Binder variants against p-nitrobenzoate reductase

The target is p-nitrobenzoate reductase from Lactobacillaceae.

Target sequence: MRKSNHEGAINLTIEQALHQRHSVRQFTDQPVPLATVREILAAAQLAPSWVNSQPYQIHLAMGAPLERVRQQQAAQEAAGTPGTPDLPVMSRHDWSPQAQRNMADWSAGLGDAGKAMGATAAQLYHAPVVLYLTLPKGYSNWSLYDLGALGNSIVLAATDRGLASMTAYQFIKYPQMLRRELAIPADEDIIVGIGLGYRDDQALVNTIRATRMPLDKILTVHD

Starting binder: SSLDLNDEEFKEELSKELLRFLEIYFGDKALPIFEILIASVLPMLSNYVKNVLSEKTGRDEFSADDIKDLLENDPDYIDRYINEFFGDF

Structure prediction before any mutation:
Amino acid sequence: MRKSNHEGAINLTIEQALHQRHSVRQFTDQPVPLATVREILAAAQLAPSWVNSQPYQIHLAMGAPLERVRQQQAAQEAAGTPGTPDLPVMSRHDWSPQAQRNMADWSAGLGDAGKAMGATAAQLYHAPVVLYLTLPKGYSNWSLYDLGALGNSIVLAATDRGLASMTAYQFIKYPQMLRRELAIPADEDIIVGIGLGYRDDQALVNTIRATRMPLDKILTVHD
Amino acid sequence: SSLDLNDEEFKEELSKELLRFLEIYFGDKALPIFEILIASVLPMLSNYVKNVLSEKTGRDEFSADDIKDLLENDPDYIDRYINEFFGDF
């Protein structure tokens, strides 16, 4: 048995973690120890993948490198520089009608809590740790599925340890800058970022919660 | 030119034309989205639109008609910005 599979965990059940995990858009400046992040990632590596391919790489940014990334992100945002993500963003009109309705409903429900979203996003939510999840160029579409499994396992393992998380496009908006600052190989596509840290309980932006469709909208039983 | 907007006039005019665009494309239910965009990102969005207009026209100063023409004739730039703004999980 490894020494500390659950060291630092607060002993959530799986269902408790699923209920408690939510997107946090403002972190405090409390540091997260590297050892804690390594424990989260070790737990998350148990996620399944196509034929156990484990096709991804993880680049962890913290400290001075992350602050340089944050400063350059904020400068690019202020200048109005368009995003150039490695994984293209589809126009909202090209999504399925169900997805469009759900995205519209989410946006319409943000209220006063949503008013700080732009400012915190431009500062990478003040996250003290950012994980950049990458795939090798030419990756299978099944590797994107695998990356989703890894990403969800990371946020649940973080929740189990009392940390908050944010999975966002904003982290990967400027991949050339990320490759330069973090020495990410040119043959890796930077797919998604995950911020980790402690939630700022005073921030109204952290009260945003997503709802879910009734199960019967997505479930058809064939028995 | 005397028709070109300074920075504050540009933001003000862009805000006005975005309201019209959202009402036309999404109806009155879209007003909360516009309020969030204005409160959160208008200065950054203003610079983004100036960059798009500069790329398309080769100019560095713009009129209210330039904003209106962009939104009416090539709304995909704004749609992409909105998608990027809301791009989280």
């Amino acid at each position: 048995m490894r020494k500390s599979n659950h060291e630092g965990a607060i002993n959530l059940t799986i269902e408790q973690a699923l209920h408690q995990r939510h997107s946090v858009r403002q972190f405090t400046d409390q540091p997260v120890p590297l050892a804690t992040v390594r424990e989260i990632l070790a737990a998350a590596q148990l996620a399944p993948s196509w034929v156990n391919s484990q096709p991804y790489q993880i680049h962890l940014a913290m400290g001075a490198p992350l602050e340089r990334v944050r400063q350059q992100q904020a400068a690019q945002e202020a200048a109005g520089t368009p995003g150039t993500p490695d994984l293209p963003v589809m126009s909202r009109h090209d999504w399925s009608p169900q997805a469009q309705r759900n995205m519209a409903d989410w946006s319409a429900g943000l209220g006063d809590a949503g008013k700080a979203m732009g400012a915190t996003a431009a500062q990478l939510y003040h996250a003290p740790v950012v994980l950049y999840l990458t795939l090798p160029k030419g990756y299978s579409n099944w590797s994107l599925y695998d990356l989703g499994a890894l990403g969800n396992s990371i946020v649940l393992a973080a929740t189990d340890r009392g940390l908050a998380s944010m999975t966002a496009y904003q982290f990967i908006k400027y991949p050339q800058m990320l490759r330069r600052e973090l020495a990410i190989p040119a043959d890796e596509d930077i797919i998604v970022g995950i911020g980790l840290g402690y939630r700022d309980d005073q921030a109204l932006v952290n009260t945003i919660r997503a709802t879910r469709m009734p199960l019967d909208k997505i479930l058809t039983v064939h028995d | 030119s005397s028709l070109d907007l300074n920075d504050e006039e540009f933001k003000e005019e862009l805000s006005k034309e975005l309201l019209r665009f959202l009402e036309i494309y999404f109806g009155d239910k879209a007003l909360p989205i516009f309020e969030i965009l204005i409160a959160s990102v208008l200065p950054m969005l203003s610079n983004y639109v100036k960059n798009v207009l500069s790329e398309k026209t080769g100019r560095d100063e713009f009129s209210a008609d330039d904003i209106k023409d962009l939104l009416e004739n090539d709304p995909d730039y704004i749609d992409r910005y909105i998608n990027e703004f809301f791009g989280d999980f």

Every structure here is a prediction, and every binding outcome is inferred from those predictions rather than measured.

Q: With the starting binder as the template, what do M44L in helix 2 and E84K in helix 4 do?

A: Predicted affinity is far lower, and the variant cannot be placed reliably. In the template, Met44 rests against target Glu77 and Ala122, while Glu84 hydrogen-bonds to target Tyr169 and forms a salt bridge with Lys173. A lysine facing that lysine may be repelled, though this step does not separate the replacements.

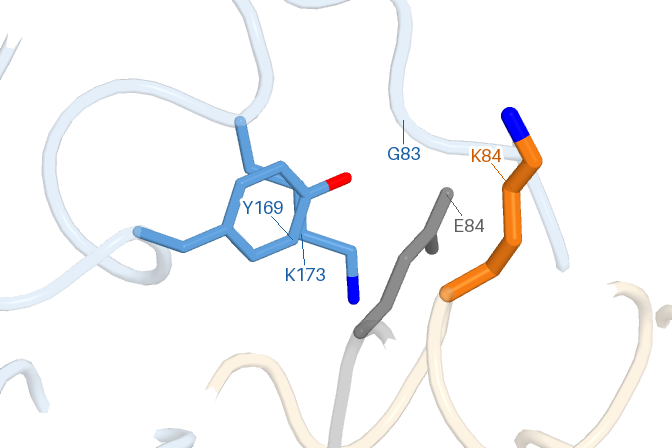
E84K near target Tyr169 and Lys173, with the old side chain gray, the new one orange and target residues blue. Each close-up shows one of several predicted models, with close polar atoms joined by dashes; the text follows the consensus of the predictions, so the two can differ.

Q: What follows from I82E in helix 4 and F89R at the binder's C-terminus?

A: The pair is predicted to impair binding severely. Binder Ile82 only grazes target Arg92, whereas Phe89 lies against target Thr167 and hydrogen-bonds through its backbone to Ser23 and Thr167. Putting charges in place of hydrophobic groups could disturb the fold or the interface, but no dependable complex emerges to show which.

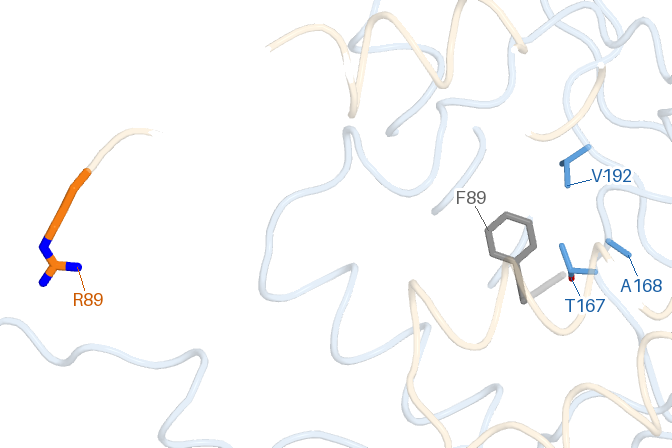
F89R overlaid on the template's pose, near target Thr167, Ala168 and Val192.

Q: How does E84K fare alongside F89I?

A: This is a much poorer predicted binder, with an uncertain placement. Binder position 89 stays hydrophobic but loses its ring, and position 84 again loses the charge that complements target Lys173. The charge reversal is a plausible cause, although it is not tested alone.

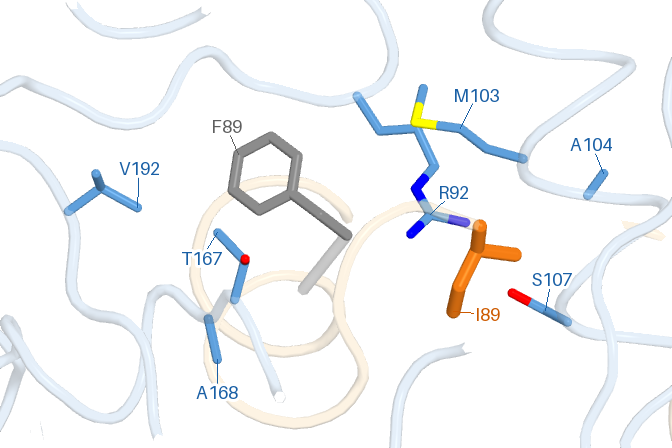
F89I overlaid on the template's pose, with target residues including Thr167, Ala168 and Val192.

Q: What does D79N, in helix 4, do by itself?

A: It is expected to reduce affinity. Binder Asp79 hydrogen-bonds to target Ser91 and the backbone of Arg92. Asparagine is similar in size but exchanges an accepting oxygen for a donor group, which may fit this loop less well. There is no trustworthy pose to check that against.

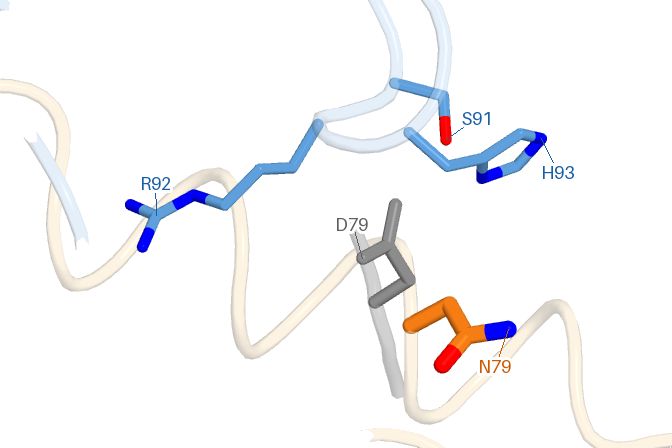
D79N beside target Ser91, Arg92 and His93.

Q: What happens with N47G in helix 2 and G87N in the binder's tail?

A: Predicted affinity falls sharply, and the binding mode becomes unclear. Binder Asn47 hydrogen-bonds to the backbone of target Ala78, and binder Gly87 pairs its backbone with that of target Tyr169. One replacement deletes a bonding side chain and the other may crowd a close approach, so either could contribute.

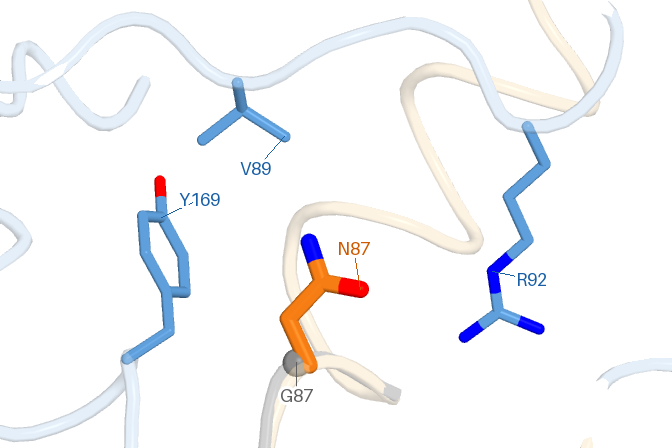
G87N near target Val89, Arg92 and Tyr169.

Q: What is the effect of F86I, at the end of helix 4?

A: It gives a far better predicted binder, which becomes the template. Binder Phe86 touches target Trp106, Ser107 and Leu110, while Ile86 keeps only Trp106. Elsewhere, binder Phe26 gains target Arg92 and Ala104, binder Lys29 also reaches Ala104, and the middle of helix 2 loses some contacts. The smaller side chain may let this binder settle differently, since its own contacts do not explain the gain.

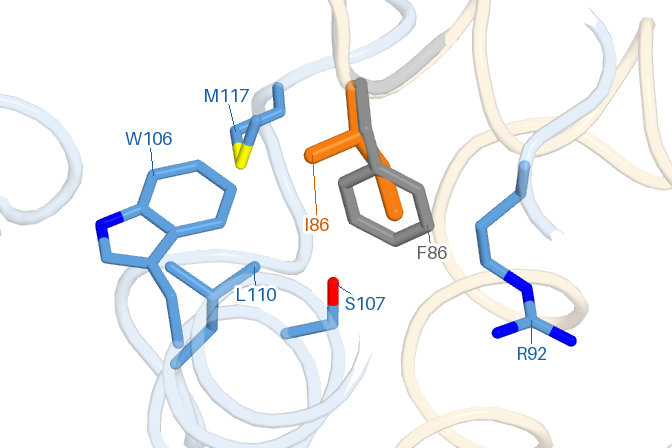
F86I among target Trp106, Ser107, Leu110 and Met117.

Q: How does this template respond to M44N and E84H?

A: Its predicted affinity drops greatly. Binder Asn44 keeps target Glu77 but loses Gly118. Binder His84 gives up glutamate's hydrogen bond and packing with target Tyr169, instead bonding to Glu77 and leaning on Pro82 and Lys173. These new contacts may be poor substitutes, though the effect of M44N is mixed in.

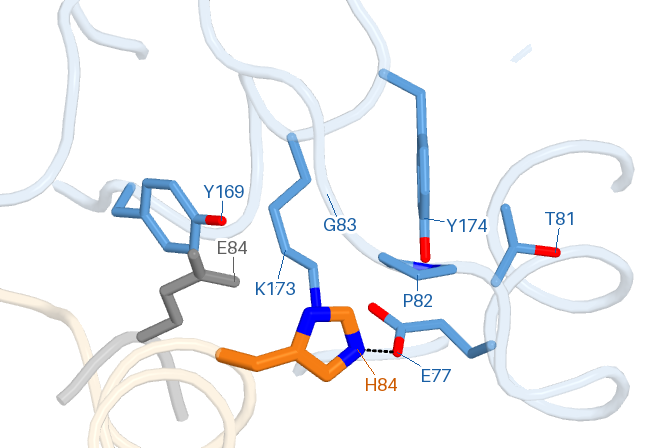
E84H with target Glu77, Pro82, Tyr169 and Lys173.

Q: What comes of two hydrophobic replacements, N47W and D79L?

A: They are predicted to impair binding. Binder Trp47 still touches target Ala79 but loses the hydrogen bond to Ala78. Binder Leu79 merely rests on target His93, where aspartate hydrogen-bonds to Arg92 and His93 and forms a salt bridge with Arg92. Lost polar contacts at either site may be responsible.

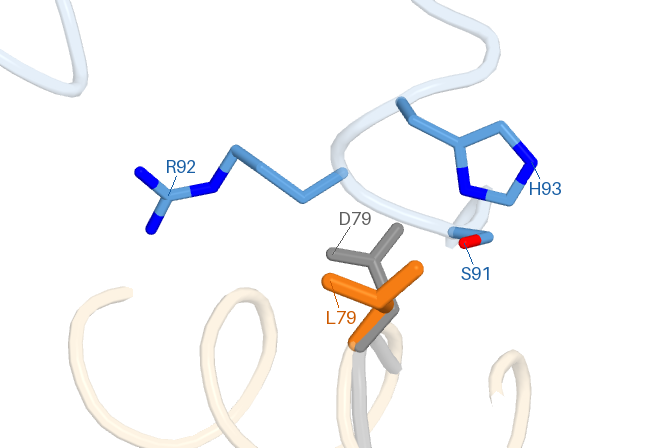
D79L beside target Ser91, Arg92 and His93.

Q: What does G87V do in the tail?

A: The result is a poorer predicted binder. Binder Val87 contacts target Tyr169, but glycine's backbone hydrogen bond to that residue disappears. Together with the G87N variant, this suggests that a side chain here hinders the two backbones from meeting.

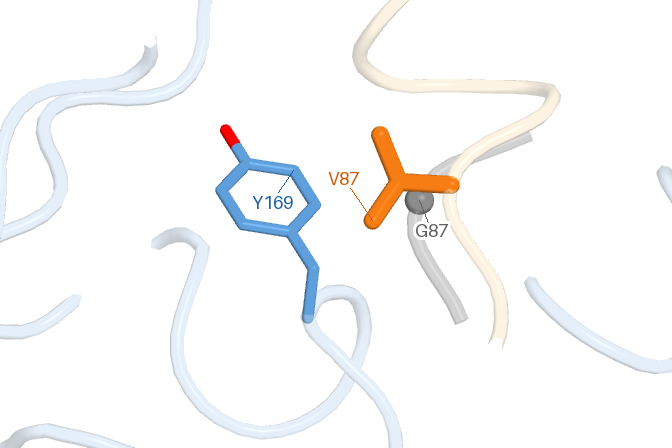
G87V next to target Tyr169.

Q: How does Y48V, in helix 2, compare with the template?

A: It is expected to reduce affinity substantially, and no reliable arrangement of the complex is found. Binder Tyr48 lies against target Gly80 and Pro82. Glycine and proline offer good surfaces for an aromatic ring, and valine is probably too short to cover them.

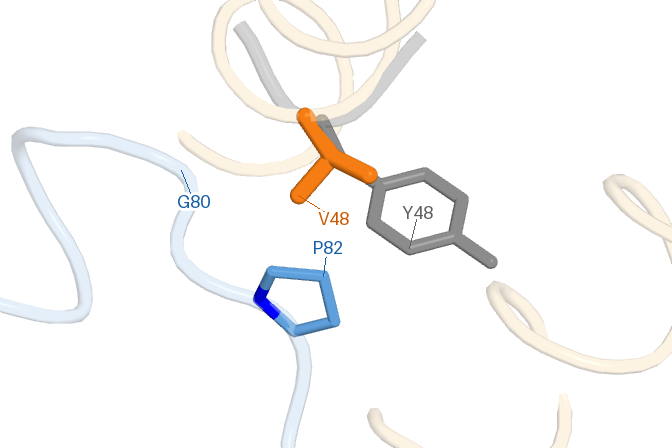
Y48V facing target Gly80 and Pro82.

Q: What about M44Q alone?

A: Predicted affinity is essentially unchanged, and the template stays. Binder Met44 sits against target Glu77 and Gly118, whereas Gln44 only brushes Glu77, Ala78 and Gly80. Binder Ser40 gains a hydrogen bond to the backbone of target Lys115. Either methionine's packing matters little or the new bond offsets its loss.

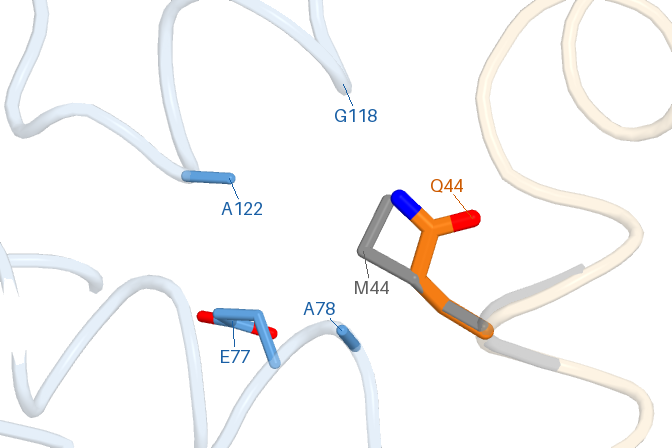
M44Q near target Glu77, Ala78, Gly118 and Ala122.

Q: What does F85P do in helix 4?

A: It makes a far poorer predicted binder whose position on the target is unresolved. Binder Phe85 contacts target Met117 and hydrogen-bonds through its backbone to Gln170. Proline removes the aromatic surface and lacks the amide hydrogen a helix needs, so it may also distort the turn leading into the tail.

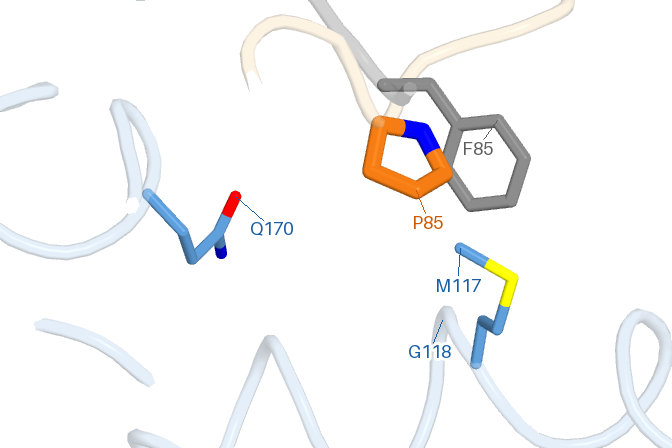
F85P with target Met117, Gly118 and Gln170.

Q: What results from F26Y in helix 1 with N51V in helix 2?

A: The pair is predicted to improve binding, and both enter the template. Binder Tyr26 keeps the ring's contacts with target Arg92 and Ala104 and adds a hydrogen bond to Arg92. Binder Val51 trades asparagine's bonds to the backbone of target Ala79 and Gly80 for nonpolar contact with Pro82. The added hydroxyl, the new packing or both could account for the gain.

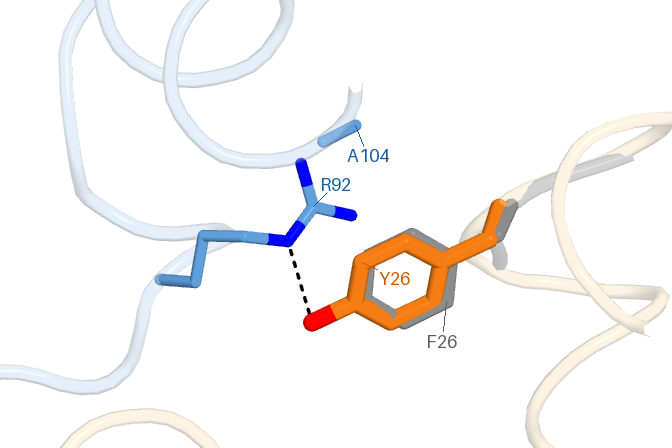
F26Y beside target Arg92 and Ala104.

Q: How do Y48N and F85L fare together?

A: Predicted affinity is much lower. Binder Asn48 hydrogen-bonds to the backbone of target Gly80 but loses Pro82, and binder Leu85 loses target Met117 and scarcely reaches Gly118. Binder Tyr26 also lets go of target Arg92. As with Y48V and F85P, removing these rings appears costly, though their shares here are unknown.

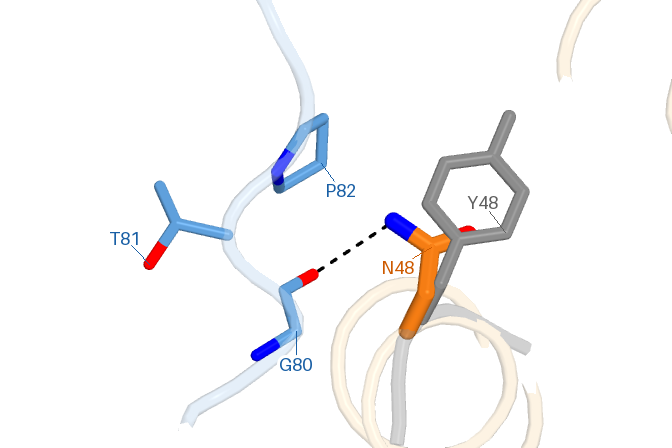
Y48N against target Gly80, Thr81 and Pro82.

Q: What happens when R80Q accompanies I86F in helix 4?

A: This step is expected to enhance affinity, and the variant becomes the template. Binder Phe86 again reaches target Ser107 and Leu110 as well as Trp106. Binder position 80 stays peripheral, skimming target Gly83 instead of Val89 and Ser91. Since the opposite replacement, F86I, is favored in the starting binder, the preference may depend on Tyr26 and Val51, or R80Q may supply the benefit.

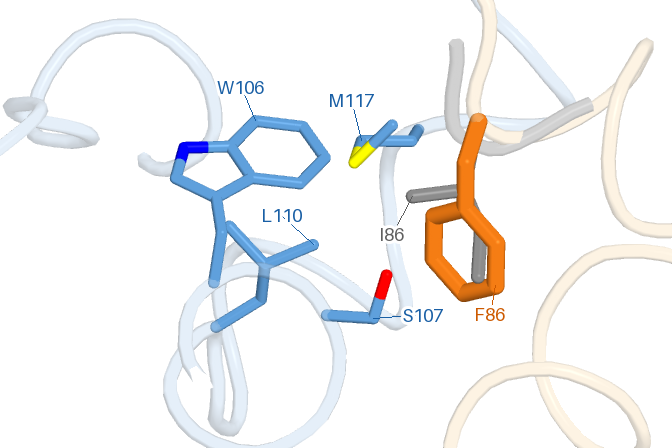
I86F among target Trp106, Ser107, Leu110 and Met117.

Q: What do two positive charges in helix 2, M44R and S54K, change?

A: Predicted binding stays about level, so neither is kept. Binder Arg44 retains target Glu77, adds Ala78 and Gly118, and hydrogen-bonds to the Gly118 backbone. Position 54 has no lasting target contact in either form. Lost packing between binder Phe85 and target Met117, and between binder Ser40 and target Lys115, may cancel the gains.

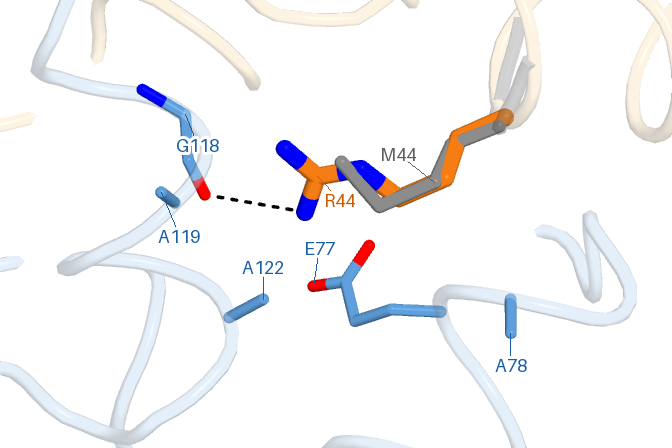
M44R near target Glu77, Ala78 and Gly118.

Q: What is the effect of E35V in helix 2 combined with D79A?

A: The variant is a comparable predicted binder and is not carried forward. Binder position 35 stays at the fringe of target Lys115, and Ala79 loses aspartate's hydrogen bond to the backbone of target Arg92. That bond seems dispensable in this template, unless E35V compensates. The earlier results with asparagine and leucine may reflect their particular side chains or backgrounds.

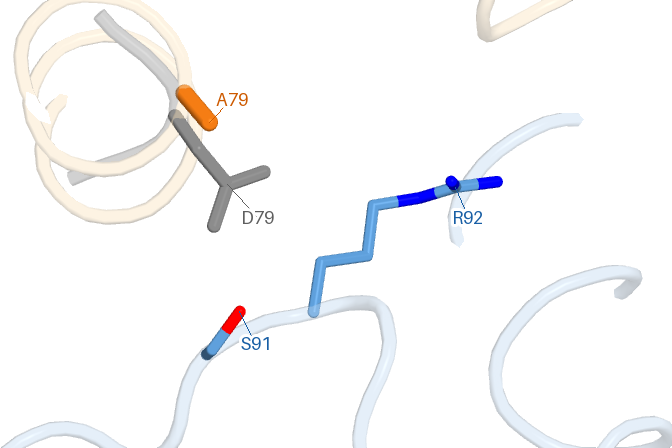
D79A beside target Ser91 and Arg92.

Q: How do M44F and N47S compare with the template?

A: They leave predicted affinity about where it is, and the template stands. Binder Phe44 extends from target Glu77 to Ala78 and Ala122 without evident benefit. Binder Ser47 preserves asparagine's hydrogen bond to target Ala78 and its contact with Ala79, suggesting that another small polar residue can do this job.

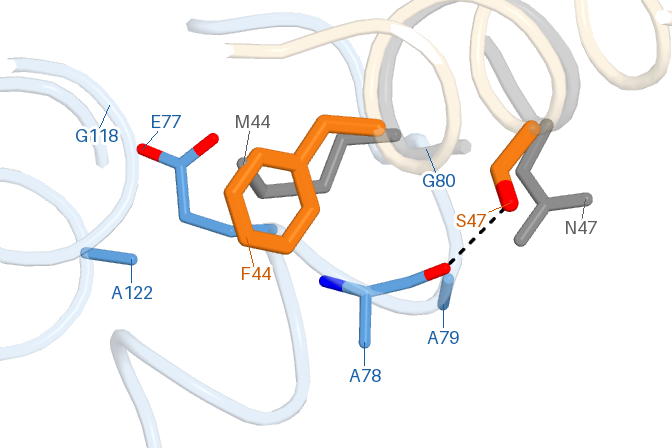
M44F and N47S near target Glu77, Ala78, Ala79 and Ala122.

The best design overall comes from the R80Q and I86F step. It differs from the start by F26Y, N51V and R80Q, and is a far better predicted binder with a confidently modelled interface.

Final binder: SSLDLNDEEFKEELSKELLRFLEIYYGDKALPIFEILIASVLPMLSNYVKVVLSEKTGRDEFSADDIKDLLENDPDYIDQYINEFFGDF

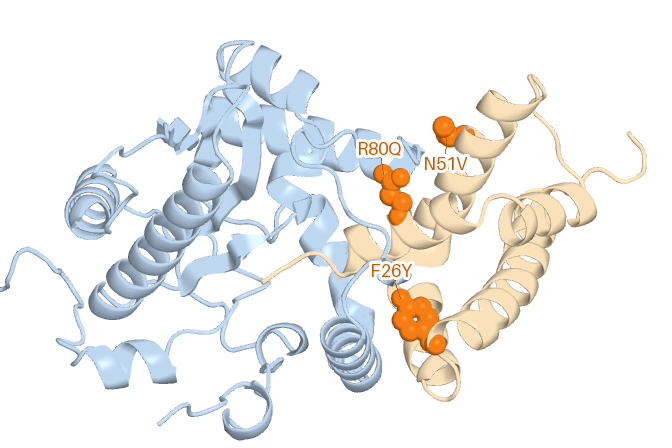
The whole final complex, with the target pale blue, the binder pale orange and side chains that differ from the start as orange spheres.

For this target, the predictions favor aromatic rings at binder position 48, over target Gly80 and Pro82, and at position 85, against target Met117 and Gly118. They favor binder Glu84 and Gly87 for hydrogen bonding to target Tyr169, although position 84 is only changed in pairs. The tail continues with binder Asp88, never varied, forming a salt bridge to target Arg25, and Phe89 lying along target Thr167. Binder Tyr26 and Val51 are favored together, meeting target Arg92 and Pro82 respectively.

Binder position 86 suits a hydrophobic residue against target Trp106, with isoleucine or phenylalanine serving in different backgrounds. Position 47 appears to suit a small hydrogen-bond donor, and position 44 accepts varied side chains. Aspartate is a sound choice at 79, though alanine is tolerated in one pairing. The predictions argue against valine at 48 or 87, proline at 85 and asparagine at 79, and, on paired evidence alone, against lysine or histidine at 84 and replacing Phe89.